Q: A glutamate sits among leucines and isoleucines on a helical face of the target, an Spx/MgsR family RNA polymerase-binding regulatory protein from Lactococcus lactis. The binder facing it is a nanobody.

Target sequence: MIKLYVYGSTATSRKARNWLIDHKITFKEKNVTASQLSREDFNHILSLTEAGIDDIISKRTLIYKELSPIWDELTLNEIFEYIIENPVLLKKPLIFDETKLQIGFNSDDIRMFLPKEFRIAEKNSFSDSDIY

Starting nanobody: QVQLVESGGGLVQPGGSLRLSCAASGIILYVLYRGWYRQAPGKQRELVARSLARLYSEYADSVKGRFTISRDNDKSTVYLQMNSLKPEDTAVYYCNIARADFDGITAYDSWGQGTQVTVSS

This is the structural model for those sequences.
């Protein structure tokens, strides 16, 4: 099951949602301001990151600026609790399933969520178009 | 608009205790800090205590060990327990809530009108 974690209604979150809908992809949307990030989903997202927690933390926020002097001393549990209190600490949107994670929205990268047969068929159609 | 209402101030003898309360009206989202400031006559407003979410609290050096900030788990009420009060603690005490906007970059402060604390024999 593909999950789309958003924070409010931003332009990038709307682009991600609309892309999934336009490609008829089944997903579950969670707005972090209305539904809190589960610990299960937090741990799963972390397992999909390349560099760990810092991949998903928005460092431009006031909450990060306040935490930065002690950031390396915080446990993952403490960081999770700060995220629950201050959801802006997460980069947004977060799009993930059992094996794949996209942080933010990129129209090429999000194609990783297409079923394999759709990716092959769409590529062949585009290639025929390009020849002319 | 968030409104903050302080209570619990008053006159107390040196060594005494007071508990200040700050109740917020309305729903407060994206809170960075909940805290207490004070201003004595002829002085600038100064931080007394604040908490960054529920995990981290800061105190002015002059009140460490004597004052404790806390809050209700389910309420928007913030408390300041003041023990071992001294004449130099005499001031108007202000409740503050600092919050961020949707992007997490711009801070907005809300202030109470203040409650007088007077420590004298």
């Amino acid at each position: 099951m593909i999950k789309l974690y958003v924070y409010g209604s931003t332009a990038t979150s709307r682009k991600a949602r609309n892309w999934l809908i336009d490609h008829k992809i089944t997903f579950k949307e969670k707005n972090v301001t209305a539904s809190q990030l589960s610990r299960e989903d937090f741990n799963h997202i972390l397992s999909l990151t390349e560099a760990g927690i810092d991949d998903i933390i928005s460092k431009r926020t006031l909450i990060y600026k306040e935490l930065s002097p002690i950031w390396d001393e915080l446990t993952l549990n403490e960081i999770f609790e700060y995220i629950i209190e201050n959801p802006v600490l997460l980069k947004k949107p977060l799009i993930f399933d059992e094996t794949k994670l996209q942080i933010g929205f990129n129209s090429d990268d999000i194609r990783m969520f297409l079923p394999k047969e759709f990716r092959i068929a769409e590529k062949n159609s585009f290639s025929d178009s390009d020849i002319y | 608009q968030v409104q903050l209402v302080e209570s619990g101030g008053g006159l107390v003898q040196p060594g005494g205790s007071l508990r200040l309360s700050c109740a917020a009206s309305g729903i407060i989202l994206y809170v960075l800090y909940r805290g207490w400031y004070r201003q004595a006559p002829g002085k600038q407003r100064e931080l007394v205590a604040r908490s960054l979410a529920r995990l981290y609290s800061e105190y002015a050096d002059s009140v460490k060990g004597r004052f404790t900030i806390s809050r209700d788990n389910d309420k928007s009420t913030v408390y300041l327990q003041m023990n071992s009060l001294k004449p130099e603690d005499t001031a108007v005490y202000y409740c503050n809530i600092a919050r961020a906007d949707f992007d997490g970059i711009t801070a907005y402060d809300s202030w109470g009108q203040g409650t007088q604390v007077t420590v004298s024999s």

How should I read the variants?

A: The structures and binding effects are all computed predictions, not experimental measurements. Each variant is compared with the parent sequence, the best design so far. Swaps are always in the binder, and numbering is sequential along each chain, with no antibody scheme.

Q: What does A53Y/R54H do in CDR2?

A: Ala53 rests against target Tyr82, and Arg54 forms a salt bridge with target Glu81. Predicted binding is reduced, and the variant has no reliable pose from which to read contacts. Crowding by tyrosine or loss of the charge pair could be responsible.

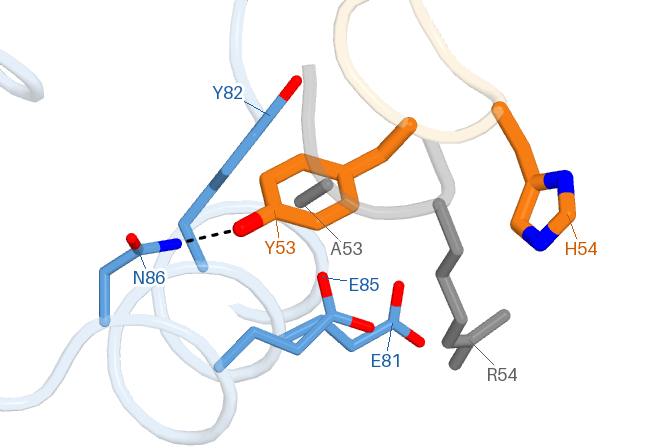
A53Y/R54H near target Glu81, Tyr82, Glu85 and Asn86, with old side chains gray, new ones orange and target residues blue. The close-ups each come from a single predicted structure, whose polar contacts are dashed; some don't hold up in repeat predictions, and the text doesn't count them.

Q: And L32Q/D103E?

A: Leu32 in CDR1 packs against target Leu62 and Ile63, while Asp103 in CDR3 grazes target Thr61 and Val88. The pair is predicted to diminish binding. The pose is uncertain, but a polar glutamine may suit that greasy patch poorly.

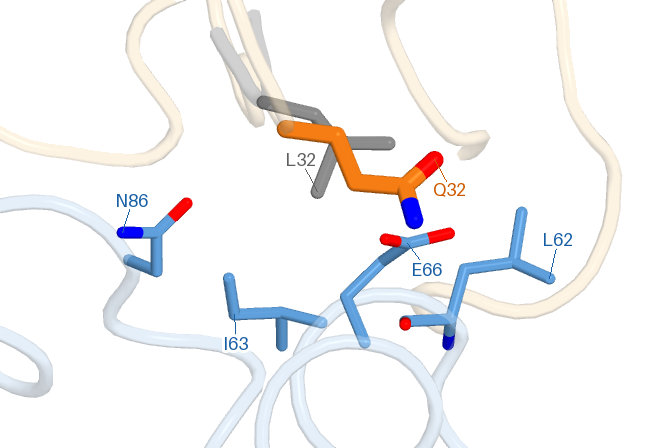
L32Q beside target Leu62, Ile63, Glu66 and Asn86.

Q: How does R34Q/F102Y fare?

A: Arg34 in CDR1 just reaches target Glu85, and Phe102 in CDR3 brushes target Tyr7 and Val88. Predicted binding is essentially unchanged, so the parent sequence stays. Gln34 makes no lasting contact, Tyr102 keeps the same light ones, and binder Arg54 gains a salt bridge to target Glu85 without evident benefit.

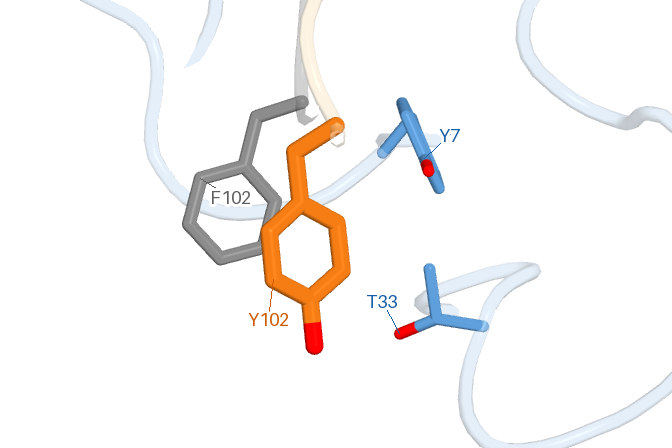
F102Y near target Tyr7 and Thr33.

Q: What about Y30W/L55G?

A: Tyr30 in CDR1 leans on target Tyr7, and Leu55 in CDR2 on target Glu78 and Tyr82. These swaps are expected to reduce affinity. No dependable pose emerges. Tryptophan may be too bulky, or glycine may give up packing and loosen its loop.

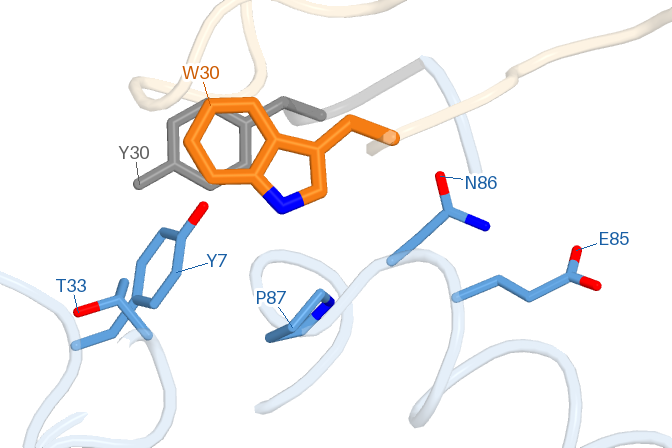
Y30W with target Tyr7, Thr33, Glu85, Asn86 and Pro87.

Q: What happens with L32A alone?

A: It trims the leucine that lies against target Leu62 and Ile63. Predicted binding is reduced, and the placement becomes uncertain. This single swap shows that Leu32 matters to the prediction, probably because alanine is too short to cover the hydrophobic patch.

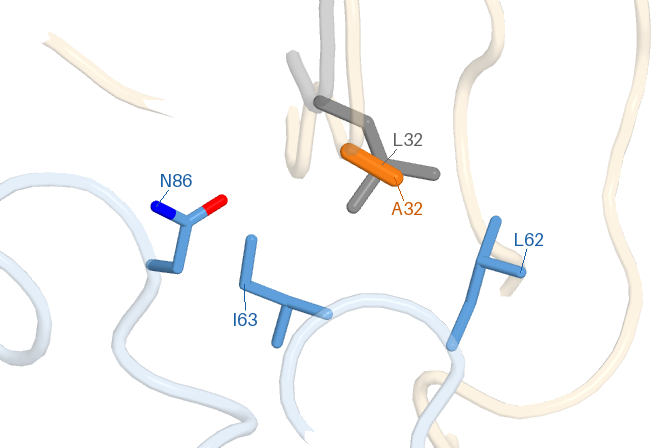
L32A beside target Leu62, Ile63 and Asn86.

Q: And F102I/G104R, both in CDR3?

A: Phe102 skims target Tyr7 and Val88, and Gly104 makes a backbone-to-backbone hydrogen bond with target Leu62. The variant is predicted to diminish binding and has no clear pose. Glycine may allow a close backbone approach that arginine obstructs, though the two swaps cannot be separated.

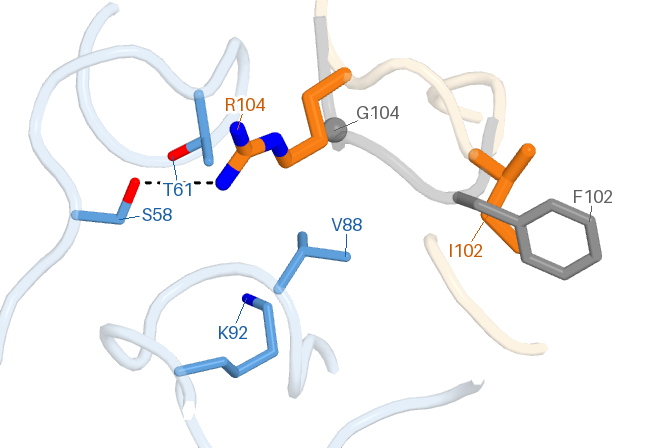
F102I/G104R near target Ser58, Thr61, Val88 and Lys92.

Q: What comes of L52M/F102V?

A: Leu52 in CDR2 sits against target Glu66 and Leu67, while Phe102 has only its light contacts. Expected affinity stays about level, and neither swap is kept. Met52 additionally reaches target Ile63 and Tyr82, and Val102 adds a faint touch on target Lys92, but binder Tyr56 leaves target Ile70. The gains and loss may cancel.

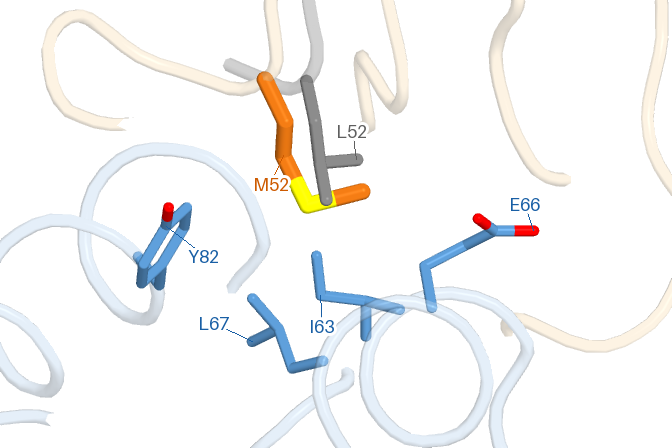
L52M among target Ile63, Glu66, Leu67 and Tyr82.

Q: How about Y33D/D103G?

A: Tyr33 in CDR1 lies against target Glu66 and hydrogen-bonds to it, while Asp103 hardly meets target Thr61 and Val88. Predicted binding is greatly reduced. With no trustworthy pose, one possible reason is that aspartate puts a negative charge beside the target glutamate. The new glycine may also make CDR3 floppier.

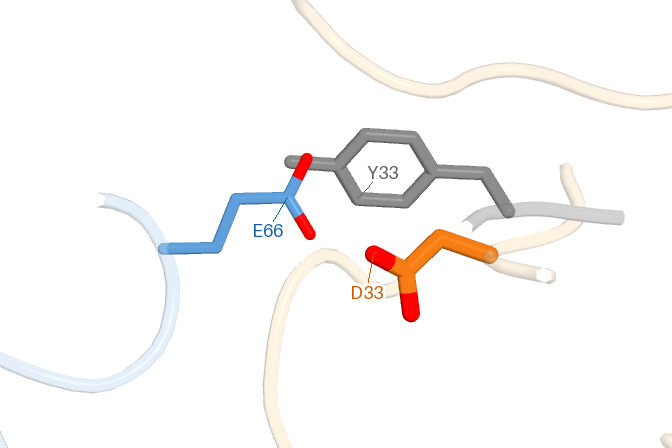
Y33D beside target Glu66.

Q: What does L32V/G104P give?

A: Leu32 covers target Leu62 and Ile63, and Gly104 bonds to the backbone of that same Leu62. Affinity is expected to fall, and the pose is unresolved. Valine has less reach than leucine, while proline restricts the backbone and lacks an amide hydrogen, so either could contribute.

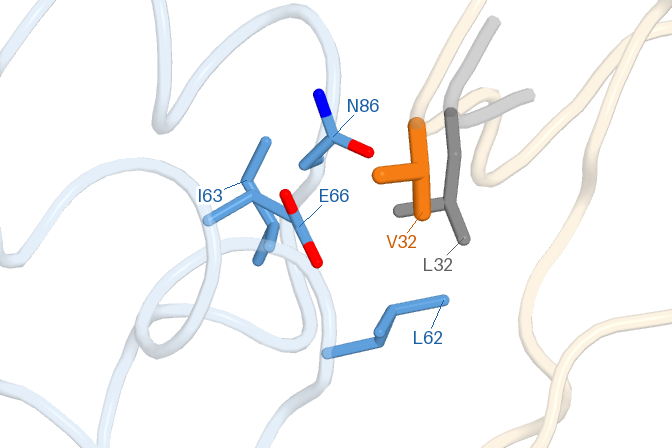
L32V near target Leu62, Ile63, Glu66 and Asn86.

Q: And R54Y by itself?

A: Arg54 pairs with target Glu81. Predicted binding is about the same, so arginine stays. Tyr54 settles against target Glu85, suggesting that the salt bridge is dispensable or that packing makes up for it.

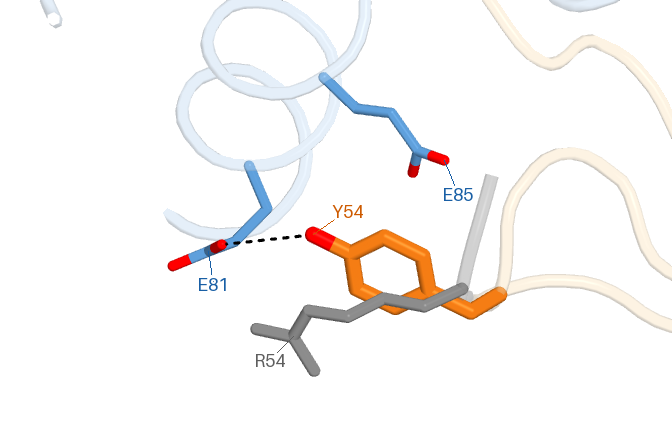
R54Y with target Glu81 and Glu85.

Q: What about L32W/L52I?

A: Leu32 contacts target Leu62 and Ile63, and Leu52 contacts target Glu66 and Leu67. Together the swaps are predicted to diminish binding, leaving no convincing pose. Both new residues are hydrophobic, so size or shape is the likelier problem.

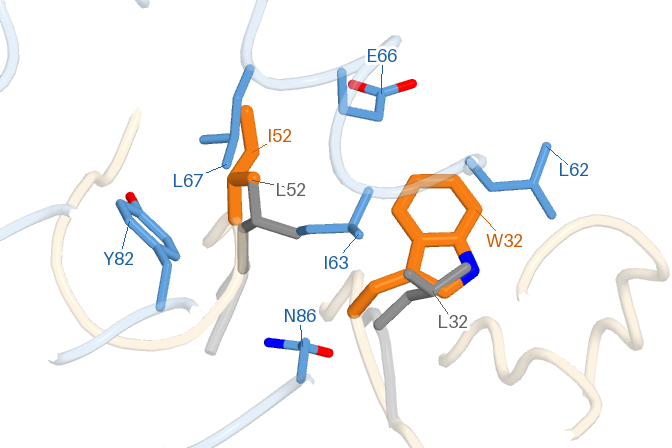
L32W/L52I among target Leu62, Ile63, Glu66, Leu67, Tyr82 and Asn86.

Q: How does F102L compare?

A: Phe102 is only loosely in touch with target Tyr7 and Val88. Predicted binding is effectively unchanged, and the starting design remains the parent sequence. Leu102 brushes those residues and target Lys92, as might suit a tolerant position at the rim.

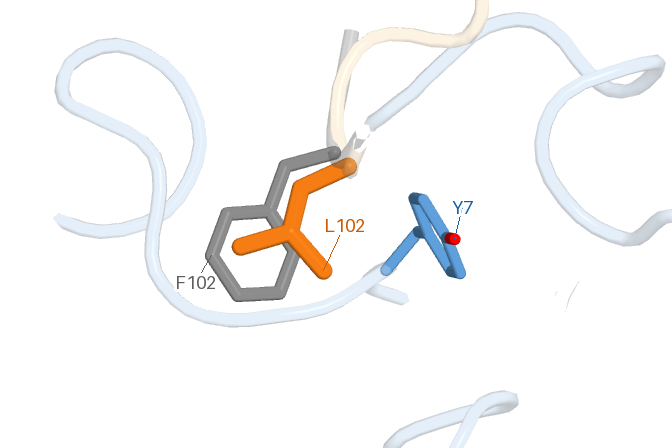
F102L beside target Tyr7.

Q: What happens with Y30N?

A: Tyr30 rests on target Tyr7. This swap is predicted to boost binding greatly, and the variant becomes the parent sequence. Asn30 hydrogen-bonds to target Tyr7 and to the backbone of target Val88, against which it also packs. Its own backbone bonds to that of target Glu85.

Elsewhere, binder Leu29 meets target Pro87, binder Phe102 closes on target Tyr7, and binder Arg54 forms a salt bridge with target Glu85, although binder Tyr56 loses target Ile70. The small amide probably lets CDR1 sit closer and satisfy polar groups that the ring could not.

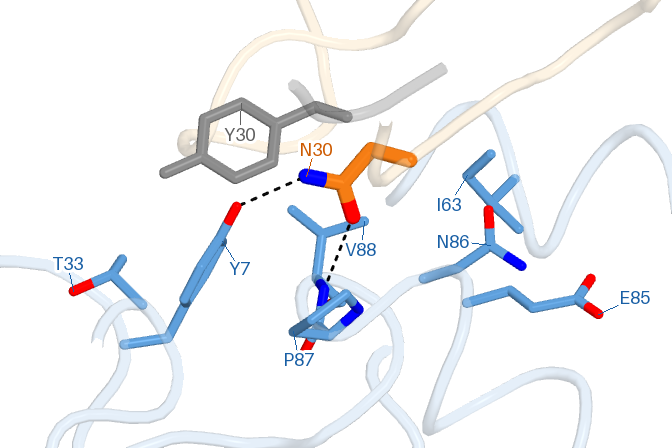
Y30N with target Tyr7, Glu85, Asn86, Pro87 and Val88 among the residues drawn.

Q: On that parent sequence, what does V31G/L32A do?

A: Val31 in CDR1 hydrogen-bonds through its backbone to target Asn86, and Leu32 still covers target Leu62 and Ile63. Predicted binding is sharply reduced, with no reliable placement. That agrees with L32A alone, and glycine may further unsettle the loop.

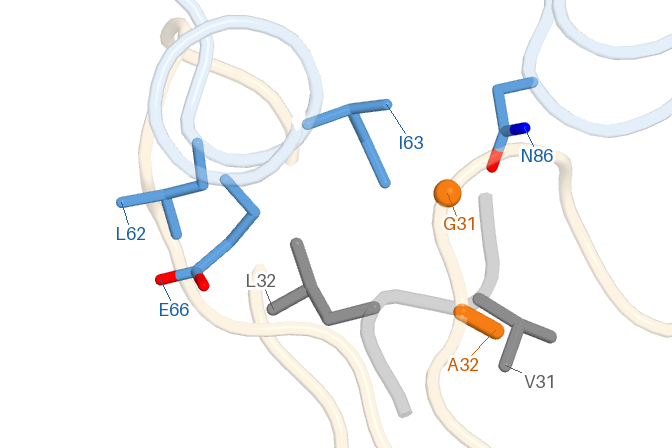
V31G/L32A laid onto the parent's pose, near target Leu62, Ile63, Glu66 and Asn86.

Q: And N30R?

A: Asn30 holds the hydrogen bonds to target Tyr7, Glu85 and Val88. Replacing it is expected to reduce affinity. Arg30 only grazes target Tyr7, Glu85 and Asn86. Binder Leu29 and Leu52 lose their packing against target Pro87 and Glu66, respectively, and binder Arg54 loses its bridge to target Glu85. Arginine is polar too, but seems too long for this spot.

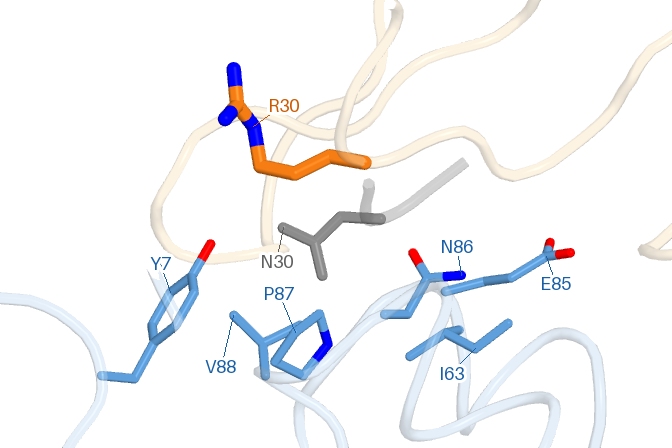
N30R near target Tyr7, Ile63, Glu85, Asn86, Pro87 and Val88.

Q: What comes of L52H/F102Y?

A: In the parent sequence, Leu52 lies against target Glu66 and Phe102 against target Tyr7. Predicted binding is improved, and both swaps are carried forward. His52 hydrogen-bonds to target Glu66, while Tyr102 keeps the ring contact. Binder Tyr33 lets go of target Glu66, and binder Ala53 no longer packs against target Tyr82. Histidine may be a better partner for the carboxylate than leucine, but neither swap is tested alone.

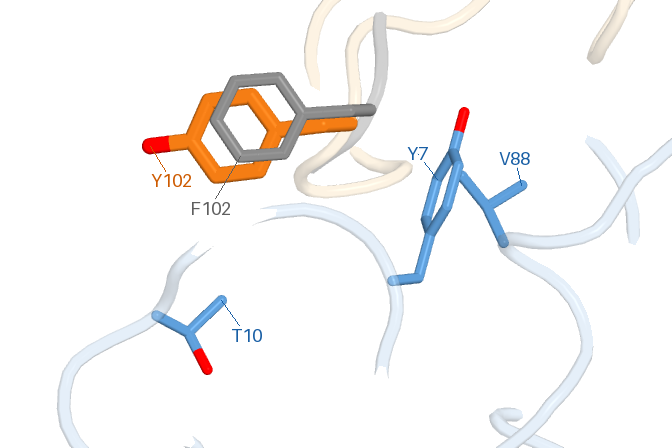
F102Y with target Tyr7, Thr10 and Val88.

Q: How about Y56K/A100V?

A: Tyr56 in CDR2 lightly touches target Glu66, as Ala100 in CDR3 does target Ile63. The pair is predicted to diminish binding severely and is dropped. There is no credible pose, and such slight original contacts do not explain the loss.

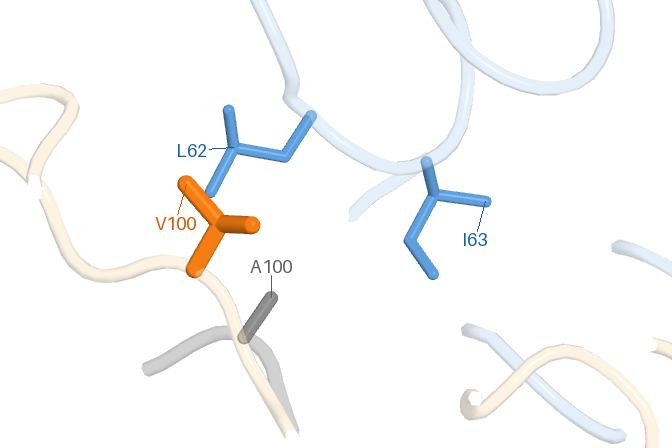
A100V laid onto the parent's pose, beside target Leu62 and Ile63.

Q: And L55N/A100V?

A: Leu55 now rests on target Leu67 and Ile70, and Ala100 just reaches target Ile63. This variant is expected to enhance affinity and becomes the parent sequence. Val100 packs against target Leu62 and Ile63, while Asn55 only brushes target Tyr82. Binder His52 and Arg54 both gain packing against target Glu66, and the arginine bonds to its backbone while giving up the bridge to target Glu85. Binder Ile105 loses its packing with target Arg60.

Valine may fill out the hydrophobic patch while asparagine lets CDR2 rearrange, but the credit belongs to the pair. Since both variants contain A100V, the preceding loss probably involves Y56K.

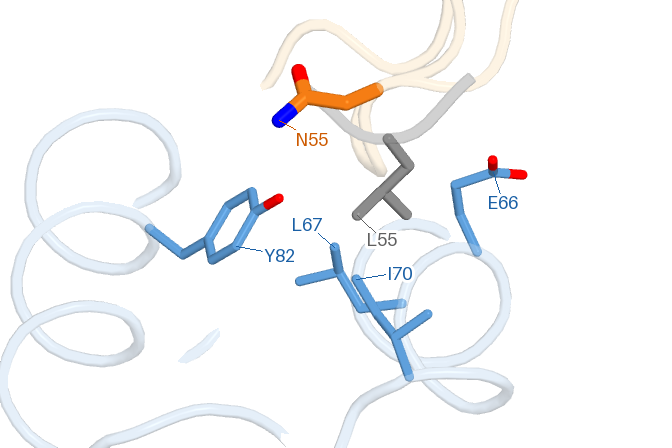
L55N near target Glu66, Leu67, Ile70 and Tyr82.

Q: Which design is best overall?

A: It is the one carrying Y30N/L52H/L55N/A100V/F102Y. Predicted binding is greatly improved over the start, and its interface is modelled with confidence.

Final nanobody: QVQLVESGGGLVQPGGSLRLSCAASGIILNVLYRGWYRQAPGKQRELVARSHARNYSEYADSVKGRFTISRDNDKSTVYLQMNSLKPEDTAVYYCNIARVDYDGITAYDSWGQGTQVTVSS

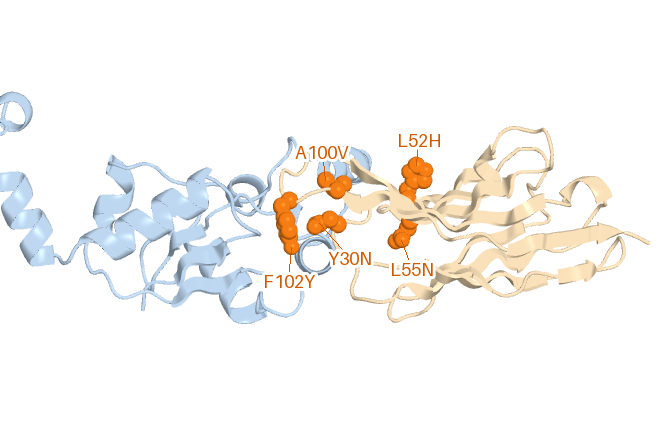
The final complex, with the target pale blue, the binder pale orange and side chains that differ from the start as orange spheres.

Q: What does this target want from a binder?

A: The predictions favor a small polar residue at binder position 30, where asparagine makes hydrogen bonds with the target backbone at Glu85 and Val88. They favor aliphatic cover over target Leu62 and Ile63, supplied by binder Leu32 and Val100, with binder Gly104 pairing backbones alongside.

Around target Glu66 they favor hydrogen-bond donors: binder His52, and binder Arg54, which forms a salt bridge with it in the final design. Binder Tyr102 rests on target Tyr7, though that position seems tolerant in the starting design. The final choices at binder positions 52, 55, 100 and 102 show their gains only in pairs.

In the binder, the predictions argue against long or bulky residues at 30 and against replacing Leu32. Less certainly, because those swaps come paired, they also disfavor aspartate at 33, lysine at 56, and arginine or proline at 104.